Substitutions in an antibody Fv against a Thioclava lysozyme inhibitor domain protein

The target was a C-type lysozyme inhibitor domain-containing protein from an unclassified Thioclava, possibly a single domain of it: MLTATYHCERGAEVHAAYLNDTDPQRAVVFLQGRLVVMSHIRSADGAKYAEDGEGEAGYVWWTRGAQAMLDWIAEDGEVQPLLRACRQE

The starting antibody Fv was: VH: QVQLVQSGAEVKKPGASVKVSCKASGYFFRGKHLHWVRQAPGQGLEYMGWIKRTSGETNYAQKFQGRVTMTRDTSISTVYMEVRRLRSDDTAVYYCATTLAGDSVWGQGTLVTVSS VL: DIVMTQSPSSLSASVGDRVTITCRASQNVGNRLHWYQHEPGKAPKLLIYAASNLNGGVTSRFSGSGSGTDFTLTISTLQPEDFATYYCLQGWSSPRTFGGGTKVDIK

Backbone model:
Amino acid sequence: MLTATYHCERGAEVHAAYLNDTDPQRAVVFLQGRLVVMSHIRSADGAKYAEDGEGEAGYVWWTRGAQAMLDWIAEDGEVQPLLRACRQE
Amino acid sequence: QVQLVQSGAEVKKPGASVKVSCKASGYFFRGKHLHWVRQAPGQGLEYMGWIKRTSGETNYAQKFQGRVTMTRDTSISTVYMEVRRLRSDDTAVYYCATTLAGDSVWGQGTLVTVSS
Amino acid sequence: DIVMTQSPSSLSASVGDRVTITCRASQNVGNRLHWYQHEPGKAPKLLIYAASNLNGGVTSRFSGSGSGTDFTLTISTLQPEDFATYYCLQGWSSPRTFGGGTKVDIK
């Protein structure tokens, strides 16, 4: 299990734990007072994790090196950017 | 990994119908919509509509209302798009896609040629 | 349906040029505006989503700006692989609609 802390715009902090021994690989990301469990999905660039669940809406966490971004997938399938400038300490 | 594999090219006569399949394989994350887009020779991209894979609910662009039907067969992870009463201007490459925003996955395209 | 008007419909440019393409929506679409690159014989490629967000794996030479009704795609330094047709797409209301396209040709 690997952990990381990211500092983002507007003073936001994101804490993530990466579980590389599972299939699919997972991330657990602490957001707004709750743990969000995410499964690795294929990405053309970097690593991408999507929130587990059967609903349409959910978080997507993208990382590349020390960079990260957070998106929200809305119920109609459109992407809403939430955090764009997260960097690992 | 999600892959979308479409059925092969088709040649049809005016007045006939065509049914293009789009088979999903691999892991699907949250998105439930599968979109259809076409491009006629020398023309721009044209949005046709979507189907929700889980419910079968559909939404068609006005131009295609009454001529297009989208269905799904969840047992084989396949979506179908049928165009009826084909005209020569329905000649196009037809694409399916998982989402049109963010990390989208597209099928390889299916050429449908309508000629007499 | 929301009409998306792209300008110009075509342009000729040289490698190294700065290229600007605009898209105007017939009504407010918030930031639900996406930019695609398309070469004949290939599937469309998403460049920019939600007006200004670079899709993963896309070169930073591409950037997007705007909100509401007026949107811009910029290619800072045109490269040989950028000669293609570019489309905007609105995701605000059903049905989603593409702009008419902007073909970028070599000068």
């Amino acid at each position: 299990m690997l952990t990381a802390t990211y500092h983002c715009e507007r003073g936001a902090e994101v804490h993530a734990a990466y579980l590389n021994d599972t299939d699919p690989q997972r991330a657990v990301v602490f957001l707004q007072g709750r743990l969000v469990v995410m499964s690795h999905i294929r990405s053309a660039d970097g690593a991408k994790y999507a929130e587990d669940g059967e609903g349409e809406a959910g978080y997507v966490w993208w990382t590349r090196g020390a960079q990260a971004m957070l998106d929200w997938i809305a119920e109609d399938g459109e992407v809403q950017p939430l955090l764009r400038a997260c960097r690992q300490e | 990994q999600v892959q979308l594999v479409q059925s092969g090219a088709e040649v049809k006569k005016p007045g006939a119908s065509v049914k293009v399949s789009c088979k999903a394989s691999g892991y699907f994350f949250r998105g439930k919509h599968l979109h259809w887009v076409r491009q006629a020779p020398g023309q721009g991209l044209e949005y046709m509509g979507w189907i929700k894979r889980t419910s079968g609910e559909t939404n068609y662009a006005q131009k295609f209302q009454g001529r297009v039907t989208m269905t799904r067969d969840t047992s084989i992870s396949t979506v179908y798009m049928e165009v009826r009463r084909l005209r020569s201007d329905d000649t196009a490459v037809y694409y399916c896609a998982t989402t049109l925003a963010g990390d989208s996955v597209w099928g390889q395209g299916t050429l449908v040629t309508v000629s007499s | 349906d929301i009409v998306m008007t792209q300008s110009p419909s075509s342009l000729s440019a040289s490698v190294g040029d700065r290229v600007t393409i605009t898209c105007r929506a017939s009504q407010n679409v918030g930031n639900r505006l996406h930019w695609y690159q398309h070469e004949p014989g290939k599937a469309p490629k998403l460049l920019i989503y939600a007006a200004s967000n670079l899709n993963g794996g896309v070169t930073s030479r591409f950037s997007g700006s705007g909100s509401g009704t007026d949107f811009t795609l910029t290619i800072s330094t045109l490269q040989p692989e950028d000669f293609a047709t570019y489309y905007c797409l609105q995701g605000w209301s059903s049905p989603r609609t593409f702009g008419g396209g902007t073909k970028v040709d070599i000068k």

H: and L: mark the binder's heavy and light chains, and target residues have no prefix. Numbering is sequential along each chain and follows no antibody scheme. All structures and binding effects here were predicted by a model, not measured in a laboratory.

The site combined strands with acidic loops. CDR-H1 lay against I41, A50 and the loop from E51 to A57, while CDR-H3 reached K48 and V79. CDR-L1 and CDR-L3 faced D76 and E78, and CDR-L2 with its neighbouring framework met D71, V79, P81 and R84. Each variant was made from, and compared with, the best design so far, called the parent.

1. H:F29M/L:R32N scored far below the parent. In CDR-H1, H:F29 had rested on I41 and A50, and in CDR-L1, L:R32 had formed a salt bridge with D76 and lain against E78. The variant could not be placed reliably on the target, and the loss of the ring could not be separated from the loss of the charge.

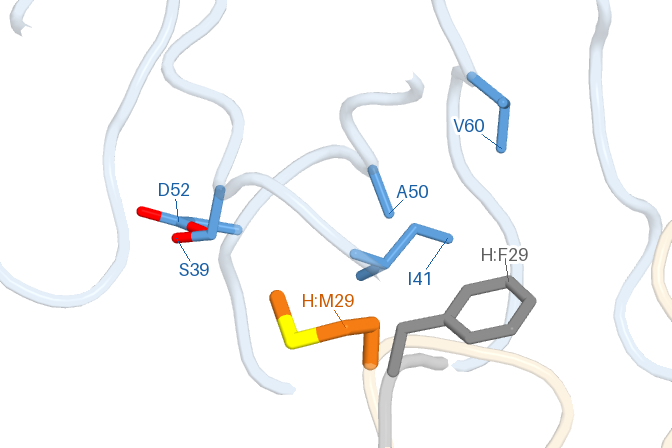
H:F29M near I41, A50 and V60, with the old side chain gray, the new one orange and target residues blue. Throughout, dashed lines are the polar contacts of just the one model drawn; the discussion ignores those that don't recur across predictions.

2. H:G102E/L:Y49R was predicted to bind much more weakly. The framework residue L:Y49 had hydrogen-bonded to D71 and R84 and covered V79, which H:G102 in CDR-H3 only grazed. No dependable pose emerged. Both substitutions put long, charged side chains near a nonpolar valine, a plausible mismatch.

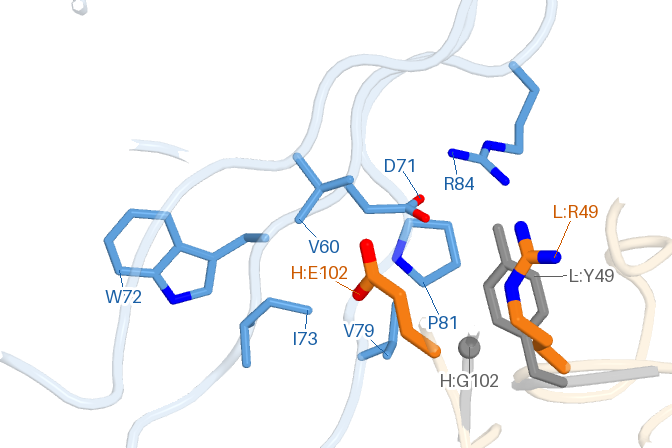
L:Y49R and H:G102E near D71, V79 and R84, with the variant laid onto the parent's pose.

3. L:N53D scored level with the parent and was not kept. In CDR-L2, the asparagine had touched P81 and hydrogen-bonded to R84. Aspartate made a salt bridge with R84 but also sat close to the negative D71, so attraction and repulsion may have cancelled.

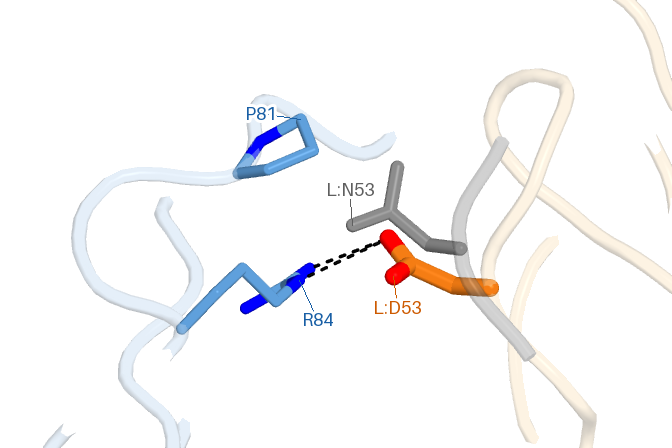
L:N53D beside P81 and R84.

4. H:G31R was predicted to bind more tightly and became the parent. Like the glycine, this CDR-H1 arginine only brushed E56, while H:R30 lost its packing against A57 and H:K32 its hydrogen bond to the E54 backbone. These contacts did not explain the gain, although added positive charge may have suited the acidic loop.

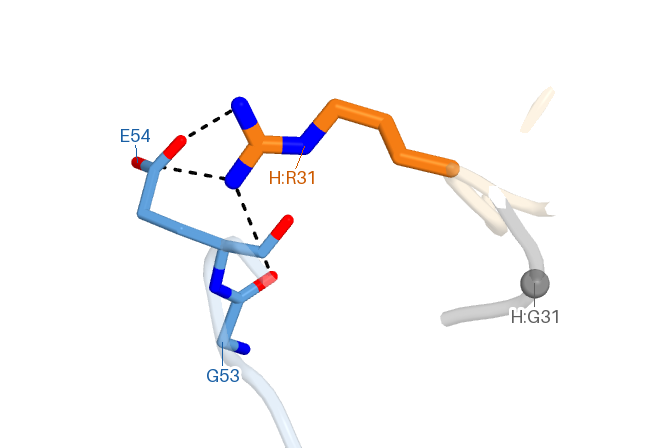
H:G31R near G53 and E54, with the old binder laid onto the new pose.

5. L:Y49H fell far below the parent. Tyrosine had hydrogen-bonded to D71 and rested on V79, whereas histidine made only glancing contact with V79, P81 and R84. Elsewhere, H:H33 lost a hydrogen bond to E56. The smaller, more polar ring probably could neither reach D71 nor cover V79.

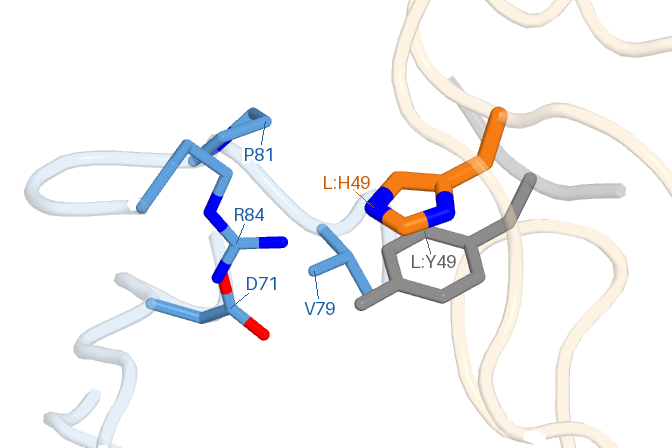
L:Y49H among D71, V79, P81 and R84.

6. L:G56S/L:W92S scored above the parent, and both substitutions were carried forward. In CDR-L2, glycine had scarcely reached A44, but serine hydrogen-bonded to S43 and the backbone of A44 and D45, and lay against W62. Neither residue at L:92 in CDR-L3 held a lasting target contact. H:R31 also gained a salt bridge with E56. The new hydrogen bonds offered one explanation, but neither substitution was tested alone.

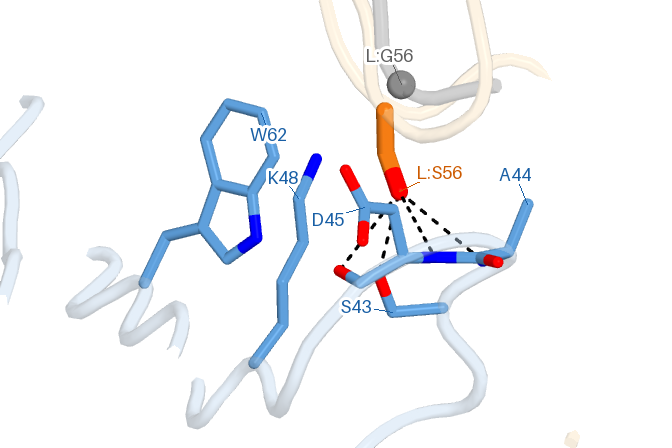
L:G56S beside S43, A44, D45 and W62.

7. H:R30T left predicted binding about the same, and the parent stayed. This CDR-H1 arginine had hydrogen-bonded to the backbone of E51, D52, G55 and A57. Threonine instead sat against A50 and D52, and H:K32 gained a salt bridge with D52, which may have compensated.

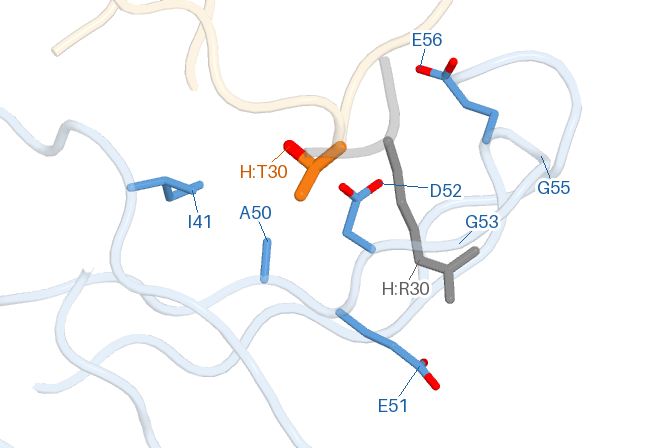
H:R30T near A50, E51, D52 and G55.

8. L:S56N/L:G91A was predicted to bind far more weakly. Asparagine kept the bonds to the A44 and D45 backbone but lost the one to S43. In CDR-L3, alanine pressed against E78, which glycine had hardly touched. H:R31 lost its salt bridge and H:H33 its backbone hydrogen bond, both with E56. Extra bulk at either position may have disturbed the wider fit.

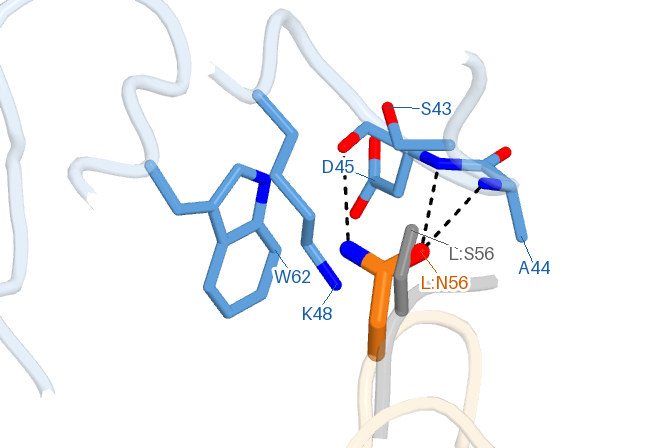
L:S56N beside S43, A44, D45 and W62.

9. L:Y49S/L:N53D scored far below the parent. No reliable pose was found, but serine lacked the ring and reach with which tyrosine had engaged D71, V79 and R84. Since L:N53D alone had been neutral in an earlier parent, losing the tyrosine was the likelier cause.

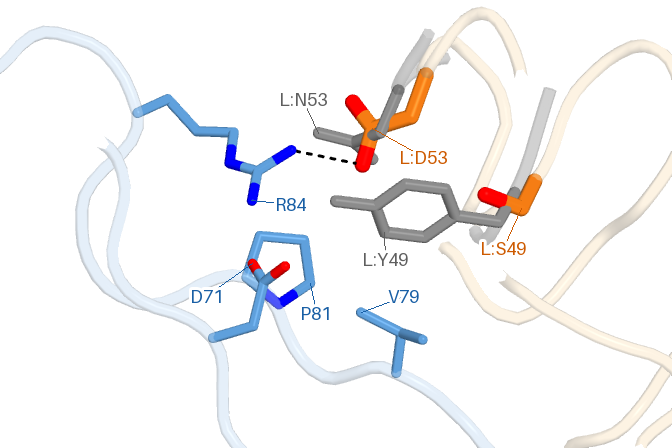
L:N53D and L:Y49S among D71, V79, P81 and R84.

10. With L:N31R, the Fv was predicted to bind more weakly. The CDR-L1 asparagine had grazed P81, and arginine found no stable partner. In the heavy chain, E56 lost its salt bridge with H:R31 and its bonds to the backbone of H:K32 and H:H33. The local contacts did not explain that distant change.

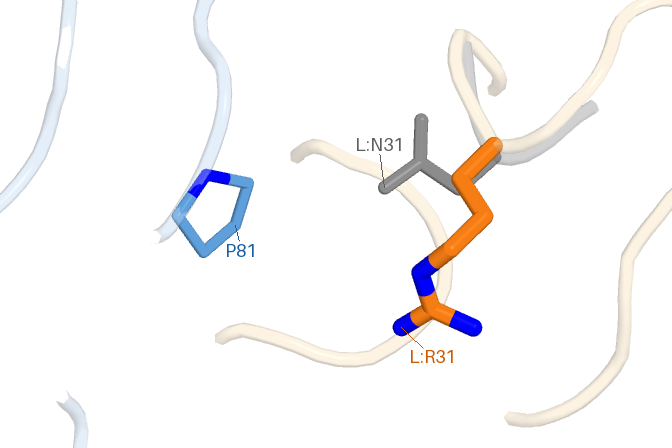
L:N31R near P81.

11. L:Y49P/L:G91L scored below the parent. Proline touched V79 and P81 but could not hydrogen-bond to D71 or R84, and leucine lay against E78. The pose shifted: the heavy chain gained contacts with E75, D76 and G77, while H:R31 lost its bonds to E56 and G77. The new arrangement apparently did not repay what was lost.

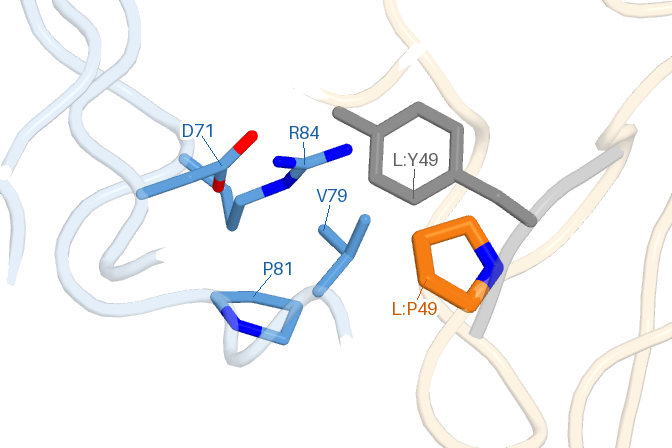
L:Y49P among D71, V79, P81 and R84.

12. H:F29W made no appreciable difference to predicted binding and was not kept. Tryptophan covered I41 and A50 just as phenylalanine had, though H:H33 lost its backbone bond to E56. The nonpolar patch seemed to accept a larger ring without rewarding it.

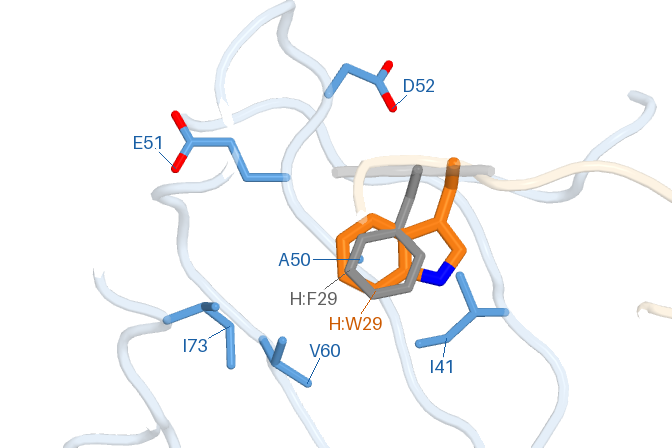
H:F29W near I41, A50 and V60.

13. H:A101M/L:R32N was predicted to bind much more weakly. H:A101 in CDR-H3 had sat against E78, and L:R32 had paired with D76. The variant had no trustworthy placement. L:R32N had now appeared in two large losses, which pointed to the salt bridge, although methionine might also have crowded the interface.

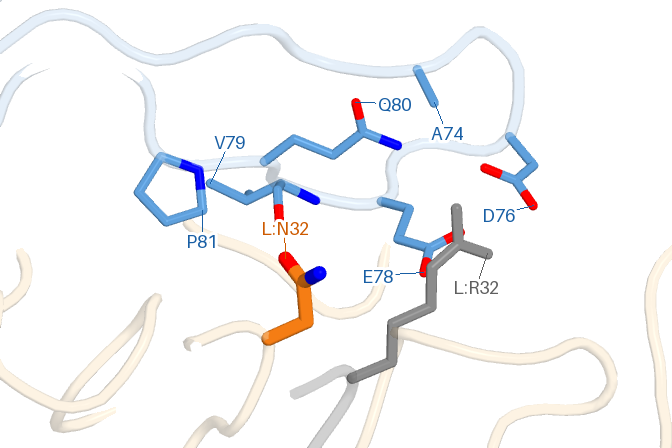
L:R32N near D76 and E78.

14. H:R30K scored on a par with the parent, which was retained. Lysine kept the charge but only skimmed E51, D52 and G53, without arginine's hydrogen bonds to the loop backbone. Together with H:R30T, this suggested that those bonds contributed less than their appearance implied.

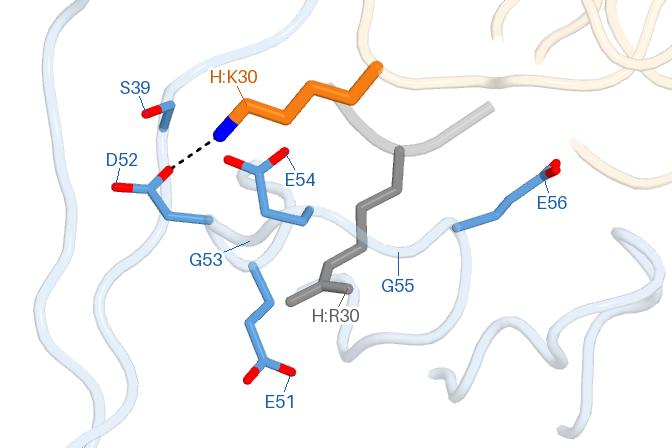
H:R30K beside E51, D52 and G53.

15. L:R32Y/L:N53Y came out below the parent. L:Y32 still lay against E78 but made no salt bridge with D76, and L:Y53 touched P81 and R84 without the hydrogen bond to R84. Aromatic packing seemed a poor replacement for polar pairing at one or both positions.

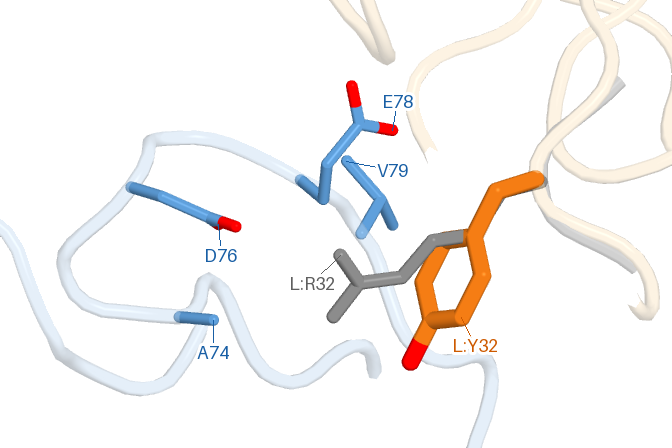
L:R32Y near D76 and E78.

16. H:K32N/L:S56G was predicted to bind about as tightly as the parent and was not adopted. In CDR-H1, asparagine kept the backbone hydrogen bond to E56, which needs no particular side chain. Glycine gave up serine's bonds to S43, A44 and D45. Either H:K32N offset that loss, or those bonds mattered less than variant 6 had suggested.

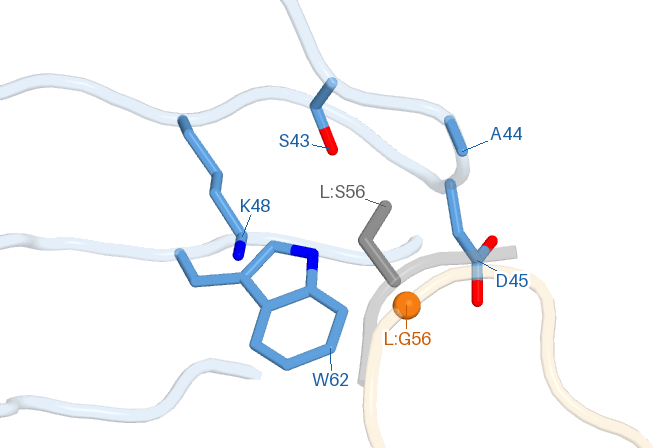
L:S56G beside S43, A44, D45 and W62.

17. H:H33R/L:R32D scored far below the parent. H:H33 in CDR-H1 had hydrogen-bonded to E56 and touched D76, the salt-bridge partner of L:R32. The model settled on no clear pose. Aspartate was probably repelled by D76 and E78, and arginine may also have been too long for the histidine's place.

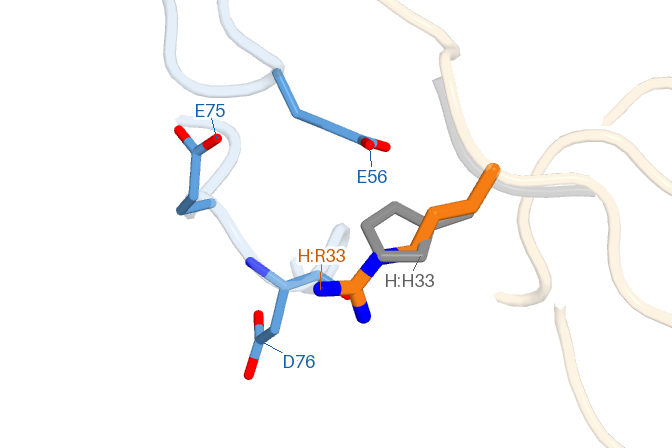
H:H33R near E56, E75 and D76, with the variant laid onto the parent's pose.

18. H:R30S/H:A101V was predicted to bind far more weakly. Serine only brushed G53 and G55, and valine leaned on V79 where alanine had met E78. H:R31 lost its bonds to E56 and G77, and H:H33 its contact with D76. Because H:30 had tolerated threonine and lysine, the branched valine was the stronger suspect, though it was never isolated.

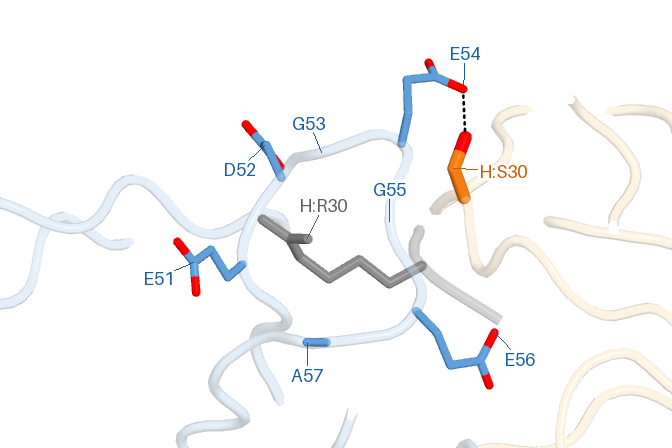
H:R30S near E51, D52, G53 and G55.

The best design was variant 6, which carried H:G31R/L:G56S/L:W92S and scored far above the starting Fv, with an interface predicted at moderate confidence: VH: QVQLVQSGAEVKKPGASVKVSCKASGYFFRRKHLHWVRQAPGQGLEYMGWIKRTSGETNYAQKFQGRVTMTRDTSISTVYMEVRRLRSDDTAVYYCATTLAGDSVWGQGTLVTVSS VL: DIVMTQSPSSLSASVGDRVTITCRASQNVGNRLHWYQHEPGKAPKLLIYAASNLNSGVTSRFSGSGSGTDFTLTISTLQPEDFATYYCLQGSSSPRTFGGGTKVDIK

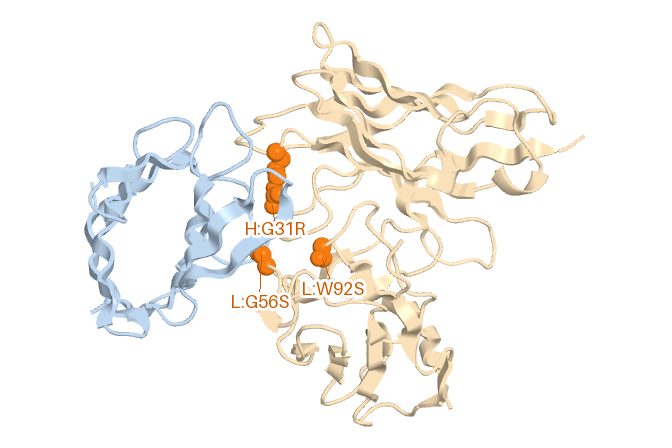
The final complex, with the target pale blue, the binder pale orange and the side chains of H:G31R/L:G56S/L:W92S as orange spheres.

The predictions favored positive and hydrogen-bonding side chains placed against the target's acidic residues. Arginine at H:31 was the only substitution that helped on its own, and in the final design it paired with E56, beside H:H33. L:R32 paired with D76, and every variant that replaced it scored lower, though always with a second substitution. L:H34 and L:R96 at E78, and H:D103 at K48, also formed part of the interface but were never varied. Charge alone was not enough, as L:N31R showed.

The clearest preference was for tyrosine at L:49, with a ring to cover V79 and a hydroxyl to reach D71 and R84. Either phenylalanine or tryptophan suited H:29 over I41 and A50. Serines at L:56 and L:92 were favored as a pair, while H:30 accepted threonine or lysine and L:53 accepted aspartate. The predictions argued against replacing L:Y49 and, less certainly because the substitutions were paired, against removing the charge at L:32 or enlarging the small residues at H:101, H:102 and L:91.